# Shaping a nanobody for an ArsR-type domain

A single methionine sits amid the largely charged residues of this binding site. The target is an HTH arsR-type domain-containing protein from Candidatus Wildermuthbacteria, and the binder is a 118-residue nanobody.

Target: MLAQKELVRIQKSFRGDKDRLPLVFAALGDPTRLKIFRLLSEKKDLCVTDVAKVCGMSVAAASHQLRLLEFVELAHRERMGKMICYELRKDDPLVKKVMSIIQ

Starting nanobody: QVQLQESGGGLVQAGGSLRLSCAASAALSSIYRIGWYRQAPGKERAAAAAAYTDGSTRAADSVKGRFTISRDNAKNTVYLQMNSLKPEDTAVYYCAARLPGRTYKKYWGQGTQVTVSS

The predicted pose of the binder on its target:
Amino acid sequence: MLAQKELVRIQKSFRGDKDRLPLVFAALGDPTRLKIFRLLSEKKDLCVTDVAKVCGMSVAAASHQLRLLEFVELAHRERMGKMICYELRKDDPLVKKVMSIIQ
Amino acid sequence: QVQLQESGGGLVQAGGSLRLSCAASAALSSIYRIGWYRQAPGKERAAAAAAYTDGSTRAADSVKGRFTISRDNAKNTVYLQMNSLKPEDTAVYYCAARLPGRTYKKYWGQGTQVTVSS
Repeated sequence: MLAQKELVRIQKSFRGDKDRLPLVFAALGDPTRLKIFRLLSEKKDLCVTDVAKVCGMSVAAASHQLRLLEFVELAHRERMGKMICYELRKDDPLVKKVMSIIQ
Repeated sequence: QVQLQESGGGLVQAGGSLRLSCAASAALSSIYRIGWYRQAPGKERAAAAAAYTDGSTRAADSVKGRFTISRDNAKNTVYLQMNSLKPEDTAVYYCAARLPGRTYKKYWGQGTQVTVSS
């Protein structure tokens, strides 16, 4: 059993709670969102309607799932011509690490 | 932290061609995504074509087959070759770059006018 003085030192040095990982894991803990994340990791020209068709869901449902990925900063939306499209934020080191874990 | 300078805009007849240039103040290899956006009068700005560090490209459906984006790493310059131009391609064209990092940020050029007359 560690001495009380050492436990206090550990407590003071323990890294804090300000971390994106809980939100990222919560977002990707859903089977449907994980499938969409994988799809975006493999393709670059996917708009909301493409995701809906590939994943077998309504456009409204696909849009909702993609907005959740944007909310946790895994994806970025952009207007491409007349459509709203999403891509992973591959410029973010955390997103790159998550991509390497998810196969 | 990157400056972008567009050139090559102007007035052209429908069916004609133009080549836009975008000179970057940083090496293109250090830029995750660089490309061209356009804004027609009364419309929202939208991406037309983009190039990524890995060599891949994207283009809006309305310009696929007509617009080609290319890179010259030695000159730190990205080109947009615009062929078979239509009056609906009339817009201000902006070069934009996105650098790696957690914070999403785009750096914009000043824009160049392209006018396609019928």

All structures here are predicted, and every binding outcome is computed from them rather than measured. Numbering runs sequentially along each chain, without an antibody scheme.

At the start, the nanobody's framework lies against target E78, R79 and M80, that methionine. Of its three binding loops, CDR1 reaches target E78, K90 and D91, CDR2 centers on K44, D45 and E87, and CDR3 spans H76, E87, R89 and D91. Each round mutates the incumbent, the best design so far.

1. Does Y52N improve recognition of the target? No, predicted recognition is far worse. In CDR2, Y52 rests against target K44 and E87 and hydrogen-bonds to E87. Asparagine is probably too short to do both jobs, and the variant has no reliable pose.

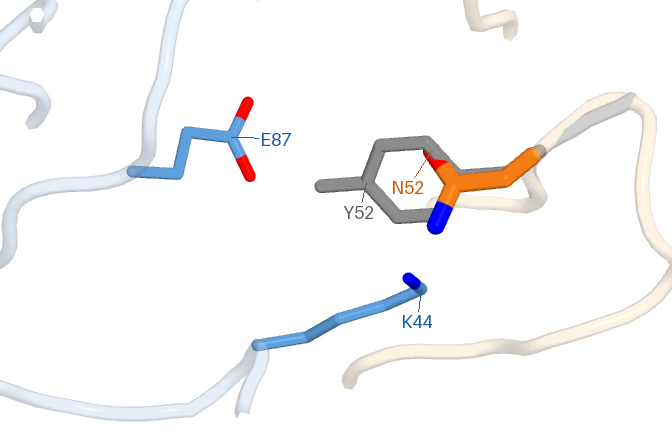
Y52N overlaid on the earlier pose, with the old side chain gray, the new one orange, and target K44 and E87 blue. In every panel, a dashed line is a polar contact in that particular model; the description keeps to bonds found in a majority of the models.

2. Suppose R33L+T103R+Y104L were present: would the nanobody be a poorer binder? Yes, a far poorer one in the prediction, with no trustworthy placement. The leucines cannot reproduce the salt bridge from CDR1's R33 to target E78 or the hydrogen bond from CDR3's Y104 to target H76. T103R may also bring like charges together at target R89. The blame cannot be divided.

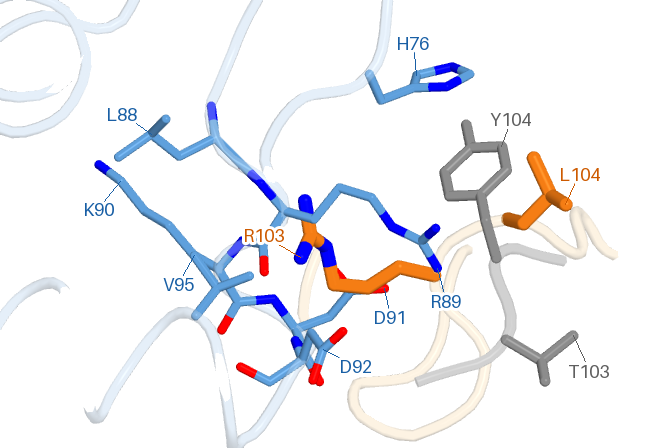
Y104L and T103R on the earlier pose, near target H76, R89 and D91.

3. If the incumbent acquires D54T+R58L+P100T, which way does binding move? Most likely far downward, and the pose becomes uncertain. CDR3's P100 only grazes the target, but CDR2's D54 pairs with target K44, and R58 with target D45 and E87. Losing those complementary charges is a plausible cause.

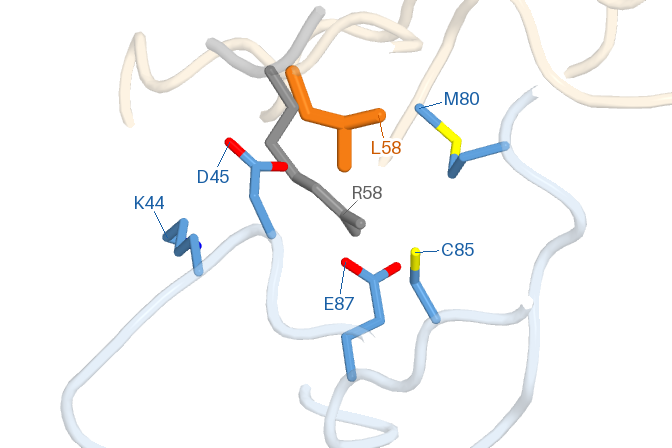
R58L beside target K44, D45, M80 and E87.

4. Briefly, what does Y104W do to binding? It improves predicted binding and is carried forward. This CDR3 position gives up its hydrogen bond to target H76, but the larger ring keeps packing against H76 and R89 while reaching D91 and D92. Broader coverage seems to outweigh the lost bond. Meanwhile, binder Y32 takes over from Y52 at target E87.

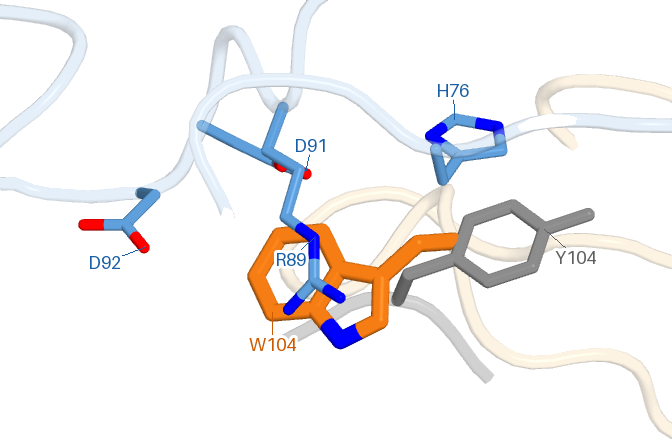
Y104W against target H76, R89, D91 and D92, with the old binder laid onto the new pose.

5. Does S56W+W104R make the nanobody stickier? No, it is predicted to be far less sticky. W56 in CDR2 settles against target K44, but R104 loses tryptophan's contacts with target D91 and D92 and puts a positive charge beside target R89. Repulsion and lost packing could explain the drop, though S56W may contribute.

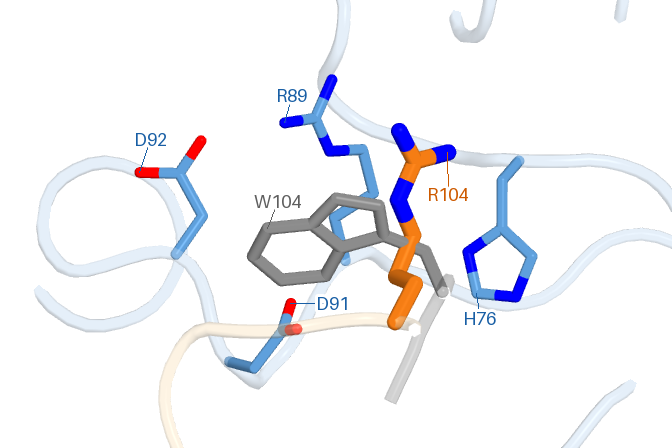
W104R among target H76, R89, D91 and D92.

6. Might T53D+R102N make this a weaker binder? It is predicted to be stronger, in fact, and becomes the incumbent. In CDR2, where T53 has no steady contact, D53 takes over D54's salt bridge to target K44. Binder Y52 gains hydrogen bonds to target D45 and E87, and Y32 gains packing against K44. CDR3 position 102 skims target D91 before and after. The reorganized CDR2 looks the likelier cause, but neither mutation is tested alone.

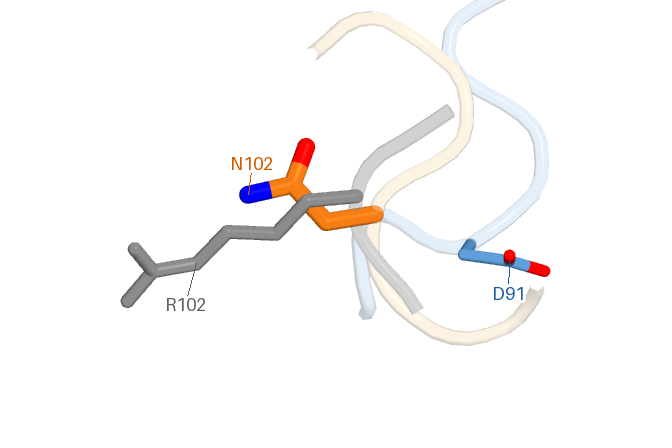
R102N next to target D91.

7. Does D53T+L99D+W104G give better recognition? No, modelled recognition falls sharply, leaving no dependable pose. The mutations remove the new salt bridge to target K44, strip away the ring covering target H76 and R89, and put an acid in CDR3 near target D91. Any of these could hurt.

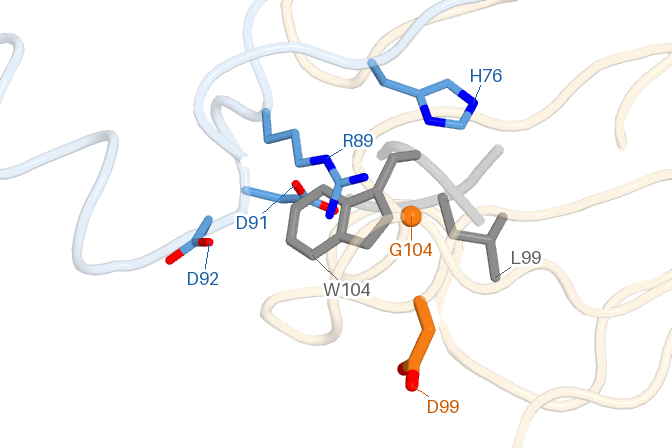
W104G and L99D with target H76, R89, D91 and D92.

8. With Y52W+D54Y+S56D in place, would binding be poorer? Yes, it is expected to be far poorer, and the placement is unresolved. All three positions lie by target K44, and Y52 also hydrogen-bonds to target D45 and E87. Two bulkier side chains may crowd this part of CDR2, and tryptophan lacks tyrosine's hydroxyl.

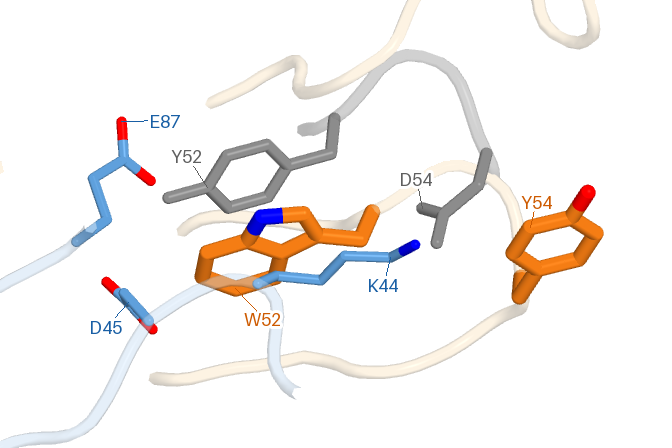
Y52W and D54Y near target K44, D45 and E87.

9. Where would binding go if the incumbent gained T103N? Probably nowhere: the prediction stays about level, and the incumbent stands. T103 makes only glancing contact, whereas N103 hydrogen-bonds to the backbone of target L88, K90 and D91. Binder Y52 loses its bond to target E87, which may offset the gain.

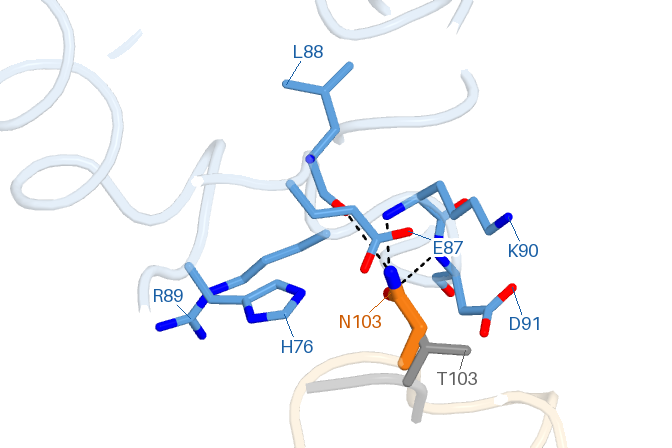
T103N alongside target H76, L88, K90 and D91.

10. In short, how does S56Q+L99F+T103N affect binding? Predicted binding improves, and all three mutations are kept. N103 again bonds to the backbone of target L88, K90 and D91, but now binder Y52 keeps its bond to target E87, and binder R33 adds a salt bridge to target D45. Q56 and F99, like their predecessors, merely brush target K44 and D91, respectively. Since T103N alone is neutral, at least one of them seems to matter, though their own contacts do not show why.

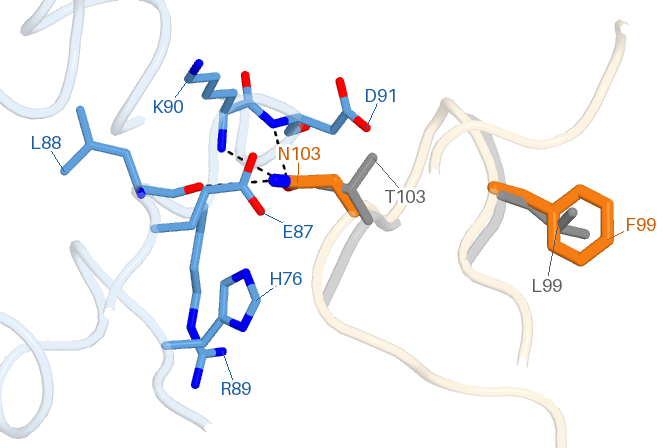
T103N and L99F beside target L88, R89, K90 and D91.

11. Is the nanobody stickier with Y32G? No, it is modelled as much less sticky, with no settled pose. In CDR1, Y32 lies against target K44 and E87 and hydrogen-bonds to E87. Glycine offers no side chain for these contacts and may also loosen the loop.

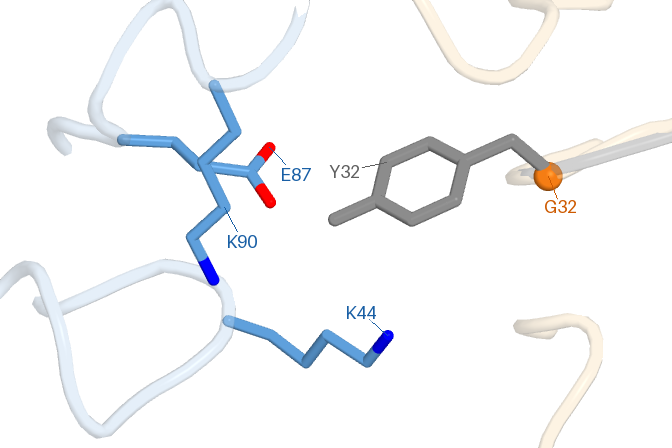
Y32G on the earlier pose, with target K44, E87 and K90.

12. Could R98E make the nanobody a weaker binder? Yes, a far weaker one by prediction. CDR3's R98 forms salt bridges with target E78 and E87. Reversing its charge presumably turns attraction into repulsion, and no convincing pose emerges.

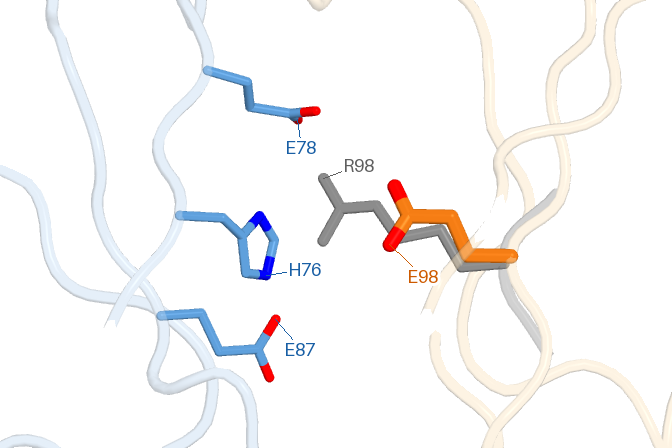
R98E on the earlier pose, facing target H76, E78 and E87.

13. Does Y52R sharpen recognition? No, computed recognition is much worse, and the pose is unreliable. Arginine might seem suited to target D45 and E87, but Y52 also leans on the positive target K44. A neutral ring with a hydroxyl apparently fits these mixed charges better.

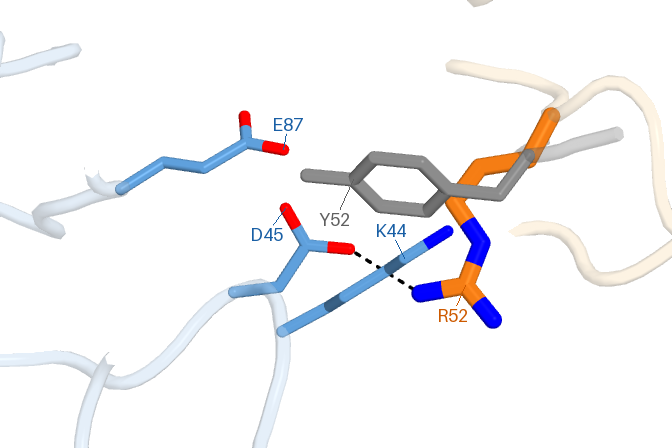
Y52R among target K44, D45 and E87.

14. Suppose the nanobody carried Y32I: would it bind more poorly? Yes, far more poorly in the model, with no clear placement. Isoleucine retains hydrophobic bulk but cannot hydrogen-bond to target E87 or lay a flat ring against target K44. Together with Y32G, this suggests that tyrosine's shape or hydroxyl matters here.

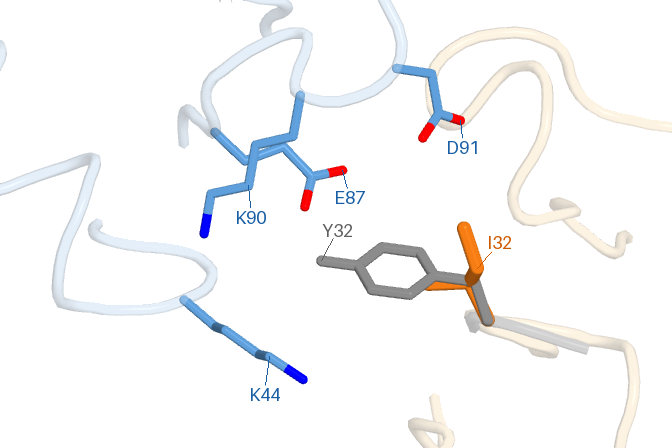
Y32I near target K44, E87, K90 and D91.

15. If R33F+R98N+N103Y joins the incumbent, which direction does binding take? Steeply downward, most likely, and the pose is in doubt. Both arginines that pair with target E78 disappear, along with their bridges to target D45 and E87. Tyrosine may also be too large for N103's place against the target backbone. The individual costs are unknown.

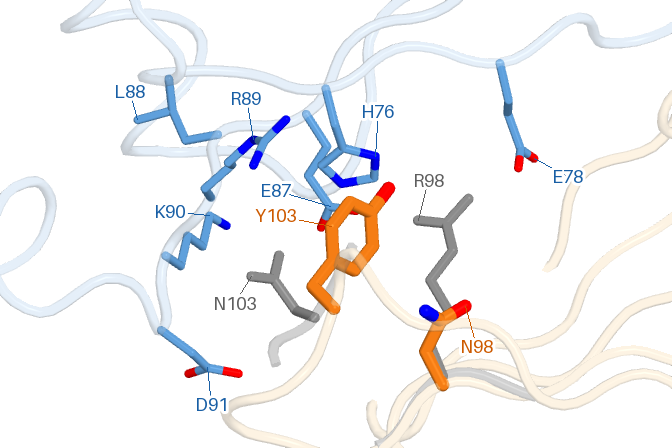
N103Y and R98N on the earlier pose, with target E78, E87, L88, K90 and D91.

16. Briefly, what about G101D? It impairs predicted binding. In CDR3, G101's backbone hydrogen-bonds to target D91, while D101 hardly meets that residue, perhaps because the acids repel. Binder N102 also loses its backbone bond to D91, and R33 and R58 each lose an interaction with target D45.

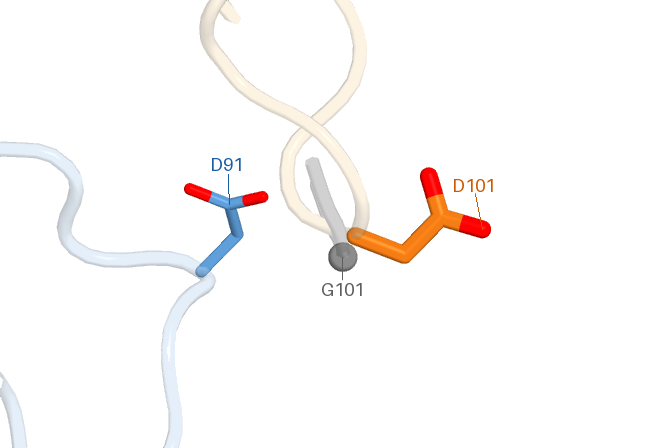
G101D beside target D91.

17. Does Y52N+P100H make for a stickier nanobody? No, the prediction is far less sticky. N52 only skims target K44 and D45, without tyrosine's hydrogen bonds to D45 and E87. H100, like proline, scarcely reaches target D91. Binder R33 and R98 gain contacts with target E87 and H76, respectively, but these do not compensate. Given round 1, Y52N is the likelier cause.

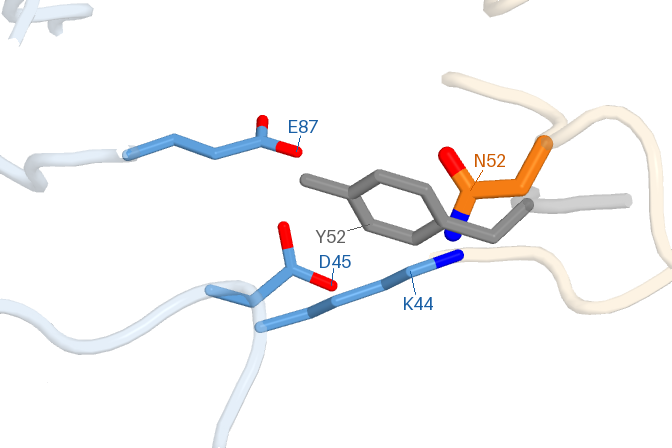
Y52N with target K44, D45 and E87.

The best design comes from round 10. It carries T53D+S56Q+L99F+R102N+T103N+Y104W, has a confidently modelled interface, and is predicted to bind far better than the start.

Final nanobody: QVQLQESGGGLVQAGGSLRLSCAASAALSSIYRIGWYRQAPGKERAAAAAAYDDGQTRAADSVKGRFTISRDNAKNTVYLQMNSLKPEDTAVYYCAARFPGNNWKKYWGQGTQVTVSS

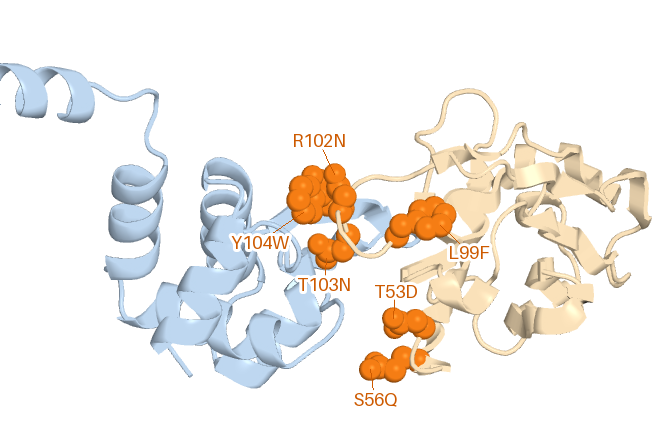
The final complex, with the target pale blue, the binder pale orange, and side chains that differ from the start as orange spheres.

What does this target want? The predictions favor binder arginines at 33, 58 and 98, facing the target acids D45, E78 and E87, although only R98 is tested alone. They favor tyrosines at binder 32 and 52, where target K44 lies beside acids, and an aspartate at 53 to pair with that lysine.

In CDR3, the favored arrangement is glycine at 101 and a broad tryptophan ring at 104 over target H76, R89, D91 and D92. Asparagine at 103 bonds to the target backbone, but appears in an improvement only alongside S56Q+L99F. Framework residues Y37, E44, A46, A47 and A60 cover target E78 through G81 and remain untested.

The predictions argue against replacing either loop tyrosine or putting an acid at binder 98 or 101. Less directly, because the evidence comes from combined mutations, they also discourage removing the interface arginines or giving up the aromatic ring at 104.